# Side-chain swaps in a minibinder for a TIGR04076 family protein

The target was a TIGR04076 family protein.

Target sequence: MKKVKITVMRKACYEDLISKYENPIEHACDVEEGKVYIANGWNRPENFCESAWSTISPFVLALSCGGEDIYDGWMKNKKSAMISCNDGFRPVSFLIEAIDK

Starting binder sequence: SNLEIALFAGRSRRQQEGLVKFFSNAVKNAKIDFKEEIAEAKEQYKNGEISEEEAIQNIKDLIELYTEAIAQLKKKIAAIKILLAMQ

The predicted pose of the binder on its target:
Amino acid sequence: MKKVKITVMRKACYEDLISKYENPIEHACDVEEGKVYIANGWNRPENFCESAWSTISPFVLALSCGGEDIYDGWMKNKKSAMISCNDGFRPVSFLIEAIDK
Amino acid sequence: SNLEIALFAGRSRRQQEGLVKFFSNAVKNAKIDFKEEIAEAKEQYKNGEISEEEAIQNIKDLIELYTEAIAQLKKKIAAIKILLAMQ
Repeated sequence: MKKVKITVMRKACYEDLISKYENPIEHACDVEEGKVYIANGWNRPENFCESAWSTISPFVLALSCGGEDIYDGWMKNKKSAMISCNDGFRPVSFLIEAIDK
Repeated sequence: SNLEIALFAGRSRRQQEGLVKFFSNAVKNAKIDFKEEIAEAKEQYKNGEISEEEAIQNIKDLIELYTEAIAQLKKKIAAIKILLAMQ
């Protein structure tokens, strides 16, 4: 089973939506851009956001098993996916790449 | 489930049909990788890199890992086919 590298590529912040629709919050996600996690197949990496895992884990599983070309020509690297977490105000984009052993 | 619906959301019919292919290819490649990893564990034992007990345990762990992974991939395929048929 291939290892899967998960890289935090971008943190977005939709300040206009936040100011219009969100109440004050005490804590926002503090993950840093460039952070790398290694997934061994089915298992969520230690300290990886559970909410983000719920959106990316099907891609992680399939890529760890040698899945290629999701959505038929979507990614330049056939062994990868670009998936965000499910935060509508401050989404985090993850690059998910199957890597050899 | 809600996860399969999310994979469908905002995608063209062609992309949705491609999901079956994506997960089906993952099942195919998982079976190839399983055979390769079993052979690797046997070779490590033959070369004296691991004990017989370690090789047996590694093979048991591989069987469990790939059986569960393939079962989960097949569940995705079945669910996606149901969603496609509903359209």

Every structure and binding outcome described here was predicted by computation rather than measured.

## Trial 1: Positions 15 and 29

After swapping the binder's glutamine 15 to isoleucine and asparagine 29 to serine, predicted binding remained comparable. Both positions lay in helix 2. Ile15 rested against target Tyr71, as the glutamine had. Ser29 still touched target Gly66, but its hydrogen bond moved from that residue's backbone to the backbone of neighboring Cys65.

In helix 1, binder Leu3 left target Pro58, and binder Leu7 lost its contact with target Phe59 and its hydrogen bond to target Tyr71, at no evident net cost. The starting design stayed the running best.

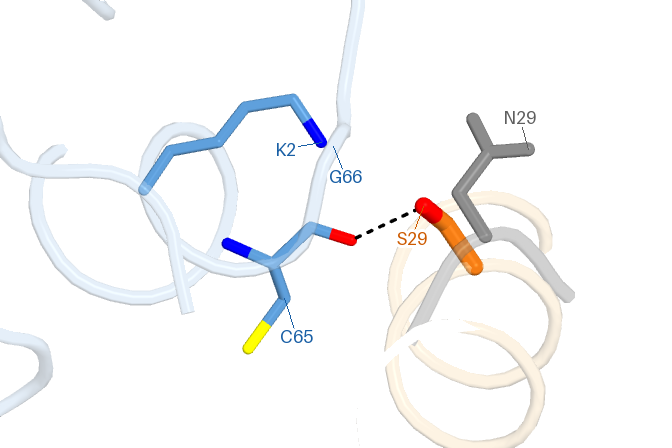
Asparagine 29 to serine, with the old side chain in gray, the new one in orange, and target Lys2, Cys65 and Gly66 in blue. Here and below, any dashes link polar atoms that lie close in one sampled model; the text goes by what most predictions agree on, which may be fewer bonds.

## Trial 2: Position 29

Swapping asparagine 29 to threonine gave a predicted affinity similar to that of the running best. Thr29 lay against target Cys65 and Gly66 but gave up the hydrogen bond to the Gly66 backbone, and the same helix 1 contacts disappeared. Neither that bond nor those contacts seemed essential. The swap was not kept.

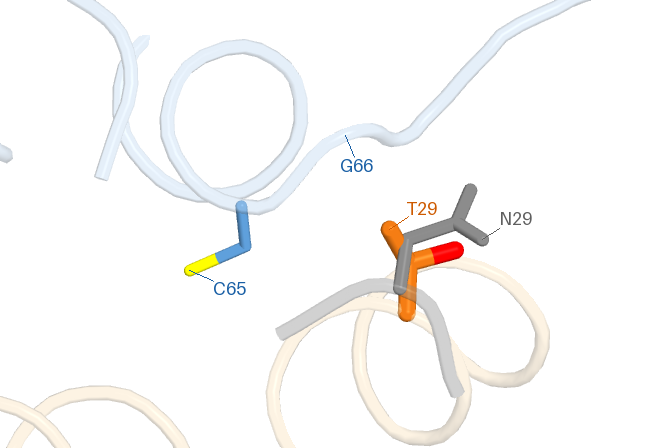
Asparagine 29 to threonine, beside target Cys65 and Gly66.

## Trial 3: Positions 14 and 26

The prediction was that swapping arginine 14 to asparagine and alanine 26 to valine weakened binding. In helix 2, Arg14 had formed a salt bridge with target Asp72 and a hydrogen bond to its backbone. The shorter, uncharged asparagine found no lasting partner. Val26 touched target Ala62, as the alanine had.

The same helix 1 contacts dropped away, while binder Phe8 met target Pro58 and binder Leu19 met target Phe59. Losing the charge pair may have hurt, but valine's extra bulk could also have contributed. Both swaps were dropped.

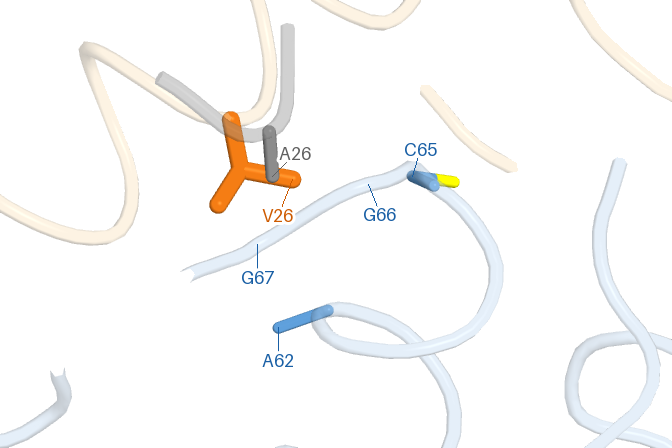
Alanine 26 to valine, near target Ala62, Cys65, Gly66 and Gly67.

## Trial 4: Position 73

For leucine 73 to tyrosine, the predicted call was sharply reduced binding. Leu73, in helix 3, had nestled against target Leu61, Ala62 and Cys65. With tyrosine there, the binder could not be placed reliably on the target, so its new contacts were unknown. A large ring with a polar tip plausibly did not fit this nonpolar patch. Leucine stayed.

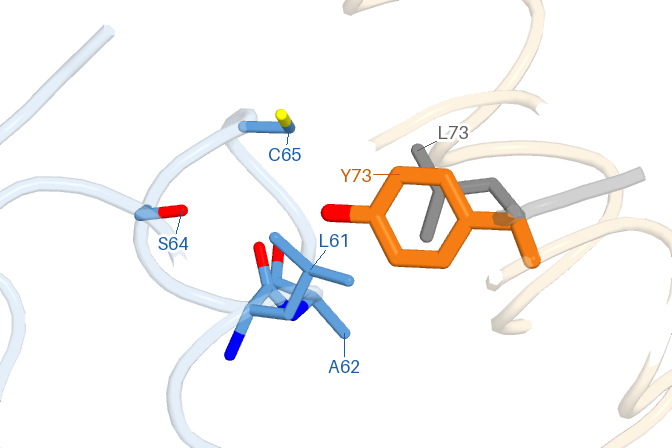
Leucine 73 to tyrosine, with target Leu61, Ala62, Ser64 and Cys65.

## Trial 5: Positions 30 and 33

With alanine 30 to glycine and aspartate 33 to methionine, the binder was predicted to hold the target far more tightly. In helix 2, Ala30 had leaned on target Cys65, whereas Gly30 formed a backbone-to-backbone hydrogen bond with it. A turn along the helix, Asp33's salt bridge to target Lys2 gave way to methionine lying across target Met1, Lys2 and Cys65. The familiar helix 1 contacts were lost again.

Removing a methyl group may have let the backbones approach, while flexible methionine buried more nonpolar surface. Neither swap was tested alone, so the credit belonged to the pair. This variant became the running best.

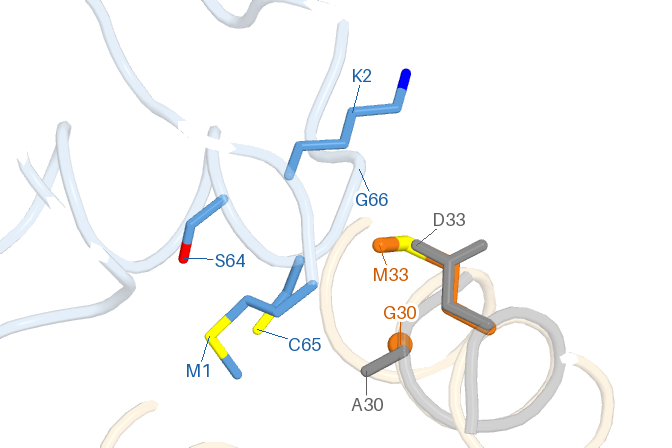
Alanine 30 to glycine and aspartate 33 to methionine, with target Met1, Lys2, Ser64, Cys65 and Gly66.

## Trial 6: Positions 7 and 66

After leucine 7 to lysine and tyrosine 66 to arginine, modelled binding deteriorated. Leu7 in helix 1 had rested on target Pro58, but lysine only grazed target Ser54. Tyr66 in helix 3 had pressed against target Met1 and hydrogen-bonded to its backbone, while arginine made no stable contact.

Binder Phe34 picked up a contact with target Met1, apparently too little to compensate. Each swap traded a packing side chain for a charged one, and either could have caused the decline. Neither was carried forward.

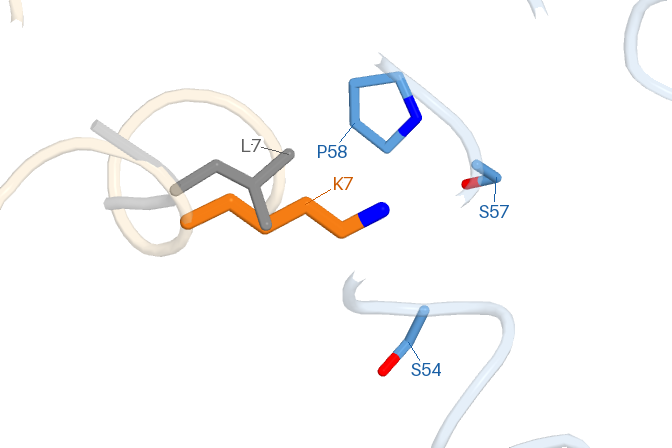
Leucine 7 to lysine, near target Ser54, Ser57 and Pro58.

## Trial 7: Position 30

Swapping glycine 30 to tryptophan gave a far lower predicted affinity than the running best. Gly30 had sat close enough to target Cys65 for their backbones to hydrogen-bond, and the tryptophan variant yielded no trustworthy bound arrangement. A site that accepted alanine and glycine probably had no room for the largest side chain. Glycine was retained.

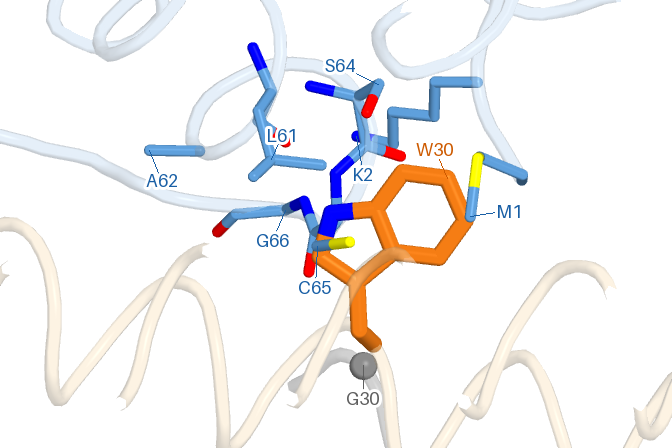
Glycine 30 to tryptophan, laid onto the earlier design's pose near target Met1, Lys2, Leu61, Ala62 and Cys65.

## Trial 8: Position 19

Swapping leucine 19 to glutamine was predicted to weaken binding greatly. From helix 2, Leu19 had reached a hydrophobic cluster of target Phe59, Ile70 and Tyr71. Glutamine kept only Tyr71, although it added a hydrogen bond there.

That bond probably could not repay the lost nonpolar contact, especially as an amide must give up bonds to water when it enters an interface. The swap was discarded.

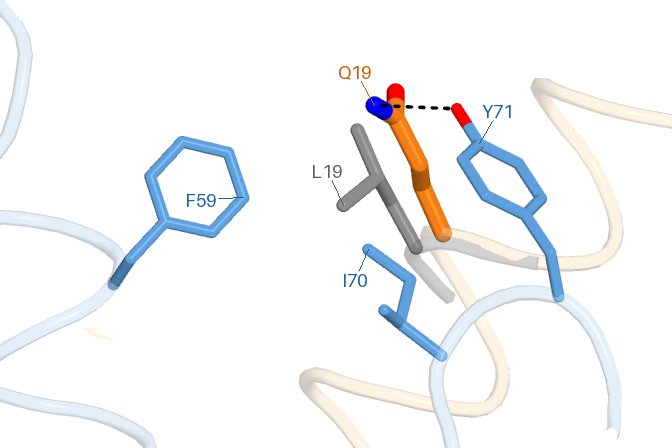
Leucine 19 to glutamine, among target Phe59, Ile70 and Tyr71.

## Trial 9: Position 76

For lysine 76 to tyrosine, the computed verdict was enhanced binding. Both side chains reached from helix 3 to target Pro58, and with tyrosine present, binder Gln72 also touched target Leu61. Aromatic rings often stack well against proline, so tyrosine may have given the same partner a better surface than flexible, charged lysine did. Tyr76 joined the running best.

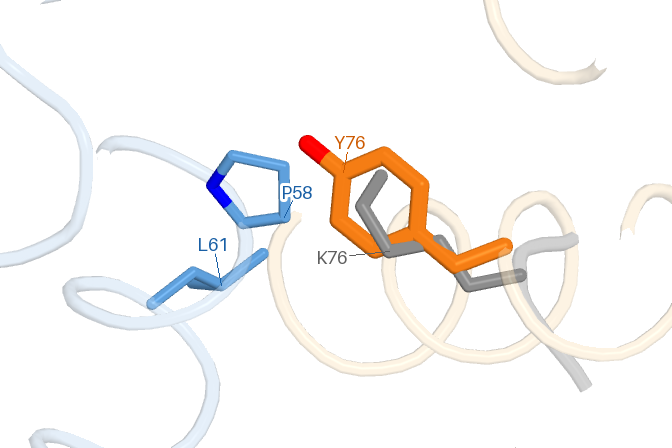
Lysine 76 to tyrosine, beside target Pro58 and Leu61.

## Trial 10: Positions 11 and 72

With arginine 11 to tyrosine and glutamine 72 to arginine, the modelled binder held the target more tightly. In the loop after helix 1, Arg11 had only brushed target Phe59 and Tyr71, whereas Tyr11 settled against Phe59. In helix 3, Arg72 kept the glutamine's contacts with target Trp42 and Leu61. Binder Leu7, Met33 and Leu65 also gained contacts with target Pro58, Lys2 and Trp42, respectively.

Contact between aromatic rings could have helped, as could arginine's tendency to lie against tryptophan, but the trial did not separate them. Both swaps entered the running best.

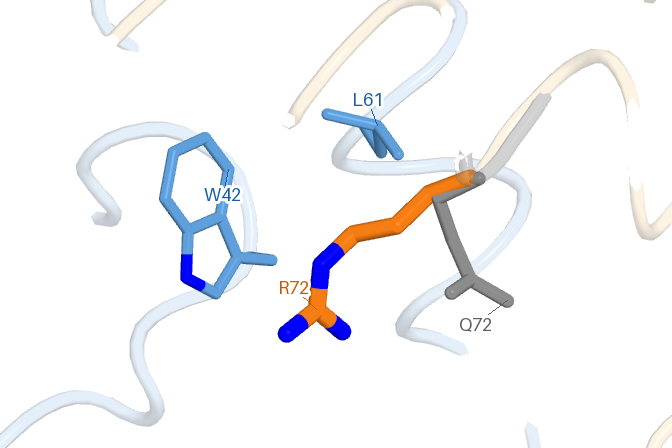
Glutamine 72 to arginine, beside target Trp42 and Leu61.

## Trial 11: Positions 68 and 73

After swapping the binder's glutamate 68 to alanine and leucine 73 to arginine, predicted binding deteriorated severely. In helix 3, Ala68 lost the glutamate's contact with target Trp42, while Arg73 kept target Ala62 and Cys65 but lost Leu61. Binder Lys21, Met33 and Leu65 also stopped packing against target Asp72, Lys2 and Trp42, respectively.

Given trial 4, disturbing Leu73's nonpolar site seemed the likelier cause, though the alanine could not be cleared. Neither swap was kept.

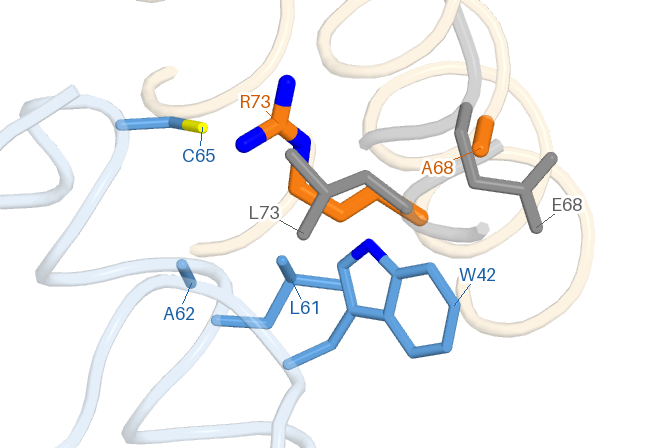
Leucine 73 to arginine and glutamate 68 to alanine, with target Trp42, Leu61, Ala62 and Cys65.

## Trial 12: Position 37

Swapping glutamate 37 to arginine left computed affinity similar to that of the running best. Glu37 in helix 2 had hydrogen-bonded to the backbone of target Met1. Arginine merely skimmed that residue, while binder Ala69 gained a contact with it. Tolerance of a charge reversal suggested that the bond contributed little or was easily compensated. The running best stood.

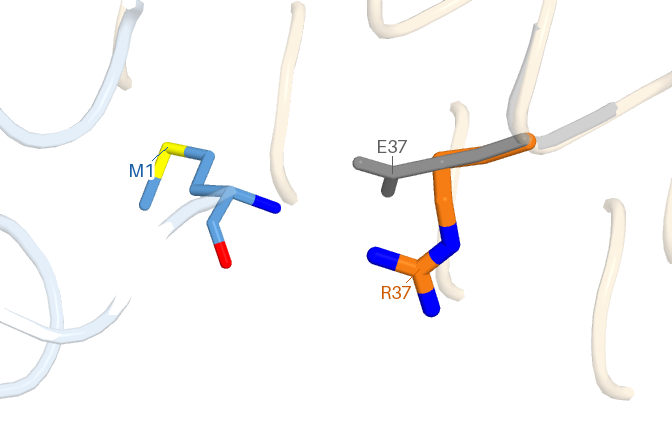
Glutamate 37 to arginine, near target Met1.

## Trial 13: Positions 11 and 26

The prediction was that tyrosine 11 to methionine and alanine 26 to threonine left binding about unchanged. Met11 traded the tyrosine's packing against target Phe59 for glancing contacts with Phe59 and Tyr71. Thr26 kept target Ala62 and added Cys65 and Gly67. Binder Leu7, Leu19 and Phe22 lost touch with target Pro58, Ile70 and Leu63, respectively.

Gains and losses may have cancelled, or neither swap mattered much. Both were set aside.

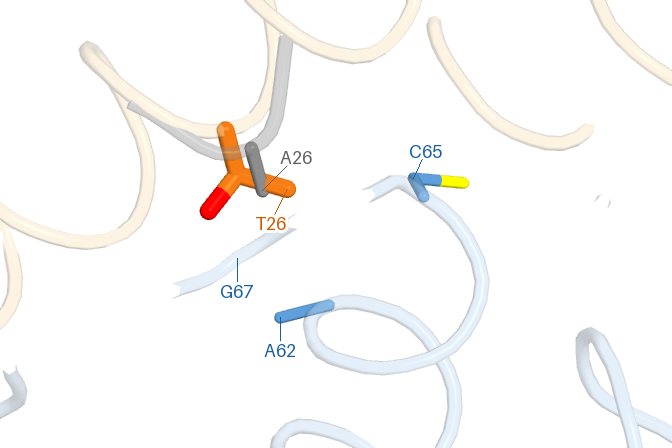
Alanine 26 to threonine, with target Ala62, Cys65 and Gly67.

## Trial 14: Positions 11 and 66

For tyrosine 11 to tryptophan and tyrosine 66 to methionine, the predicted call was greatly reduced binding. Trp11 retained target Phe59 and added Tyr71, but Met66 lost both the packing and the hydrogen bond to target Met1. Binder Leu7 also left target Pro58, and binder Asn25 lost its hydrogen bond to the backbone of target Glu68.

As in trial 6, removing Tyr66 accompanied a decline, which made it the main suspect, although tryptophan's bulk might also have shifted the binder. The running best kept both tyrosines.

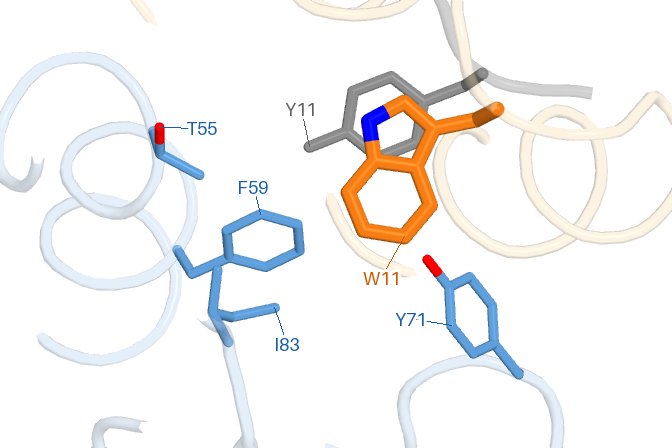
Tyrosine 11 to tryptophan, near target Thr55, Phe59, Tyr71 and Ile83.

## Trial 15: Position 37

With glutamate 37 to aspartate, the binder was predicted to hold the target about as tightly. The shorter acid preserved the hydrogen bond to the backbone of target Met1 and added a salt bridge with target Lys101. The extra pairing brought no clear benefit, perhaps because water competes well for such charges. Glutamate stayed.

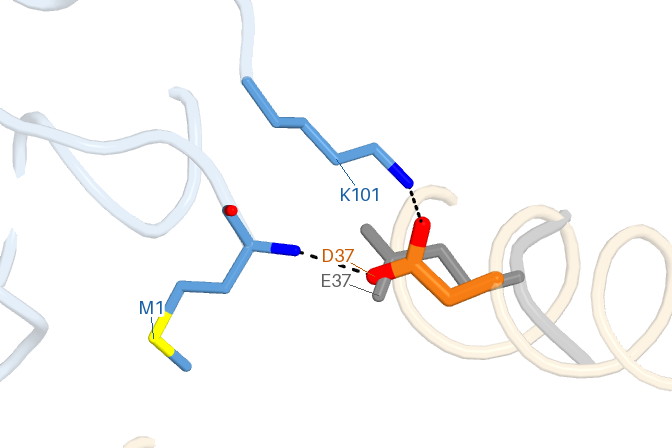
Glutamate 37 to aspartate, with target Met1 and Lys101.

## Trial 16: Positions 21 and 22

After lysine 21 to tyrosine and phenylalanine 22 to tyrosine, modelled binding remained comparable. In helix 2, Lys21 had lain against target Asp72 and formed a salt bridge with it, whereas Tyr21 made no persistent contact. Tyr22 kept target Ala62, Gly67, Glu68 and Ile70 but lost Phe59 and Leu63.

Binder Phe23 picked up target Phe59, possibly offsetting some of this, but the contacts did not fully explain the tie. Neither swap was adopted.

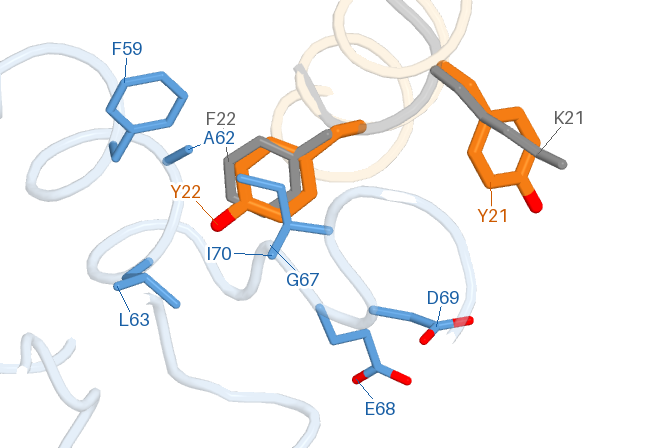
Lysine 21 to tyrosine and phenylalanine 22 to tyrosine, with target Phe59, Ala62, Leu63, Gly67, Glu68 and Ile70.

## The final design and what the target wants

The overall best design came from trial 10 and was predicted to bind far better than the start. It carried arginine 11 to tyrosine, alanine 30 to glycine, aspartate 33 to methionine, glutamine 72 to arginine and lysine 76 to tyrosine.

Final binder sequence: SNLEIALFAGYSRRQQEGLVKFFSNAVKNGKIMFKEEIAEAKEQYKNGEISEEEAIQNIKDLIELYTEAIARLKKYIAAIKILLAMQ

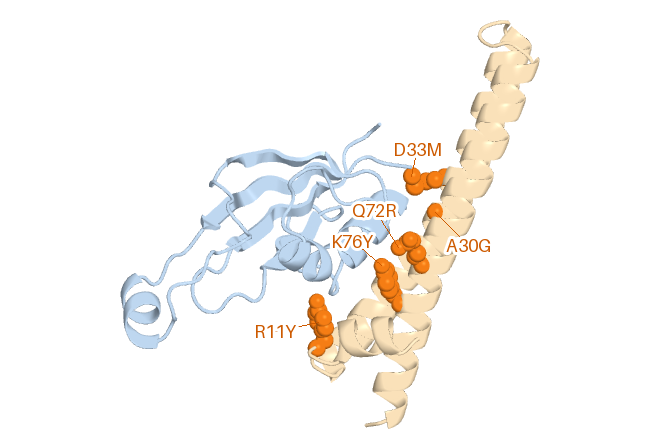
The final complex, with the target in pale blue, the binder in pale orange, and side chains that differ from the start as orange spheres.

The predictions favored a close, largely nonpolar fit built on binder helices 2 and 3. Leucine suited position 19, against target Phe59, Ile70 and Tyr71, and position 73, against target Leu61, Ala62 and Cys65. Binder Phe22 spanned much of the surface between those patches. Near target Cys65, the favored combination was a tiny residue at binder position 30 and a flexible, nonpolar one at 33.

Around this core, the predictions favored tyrosine at binder position 76 against target Pro58, and the pair of binder Tyr11 and Arg72 facing target Phe59 and Trp42. Binder Tyr66 on target Met1 looked worth preserving, as perhaps did binder Arg14, though both were only replaced alongside other swaps. Binder positions 29 and 37 tolerated the polar alternatives tried.

The predictions argued against large side chains at binder position 30, a ring or probably a charge at 73, and a polar residue at 19. They favored preserving snug hydrophobic contact over trading it for an extra hydrogen bond.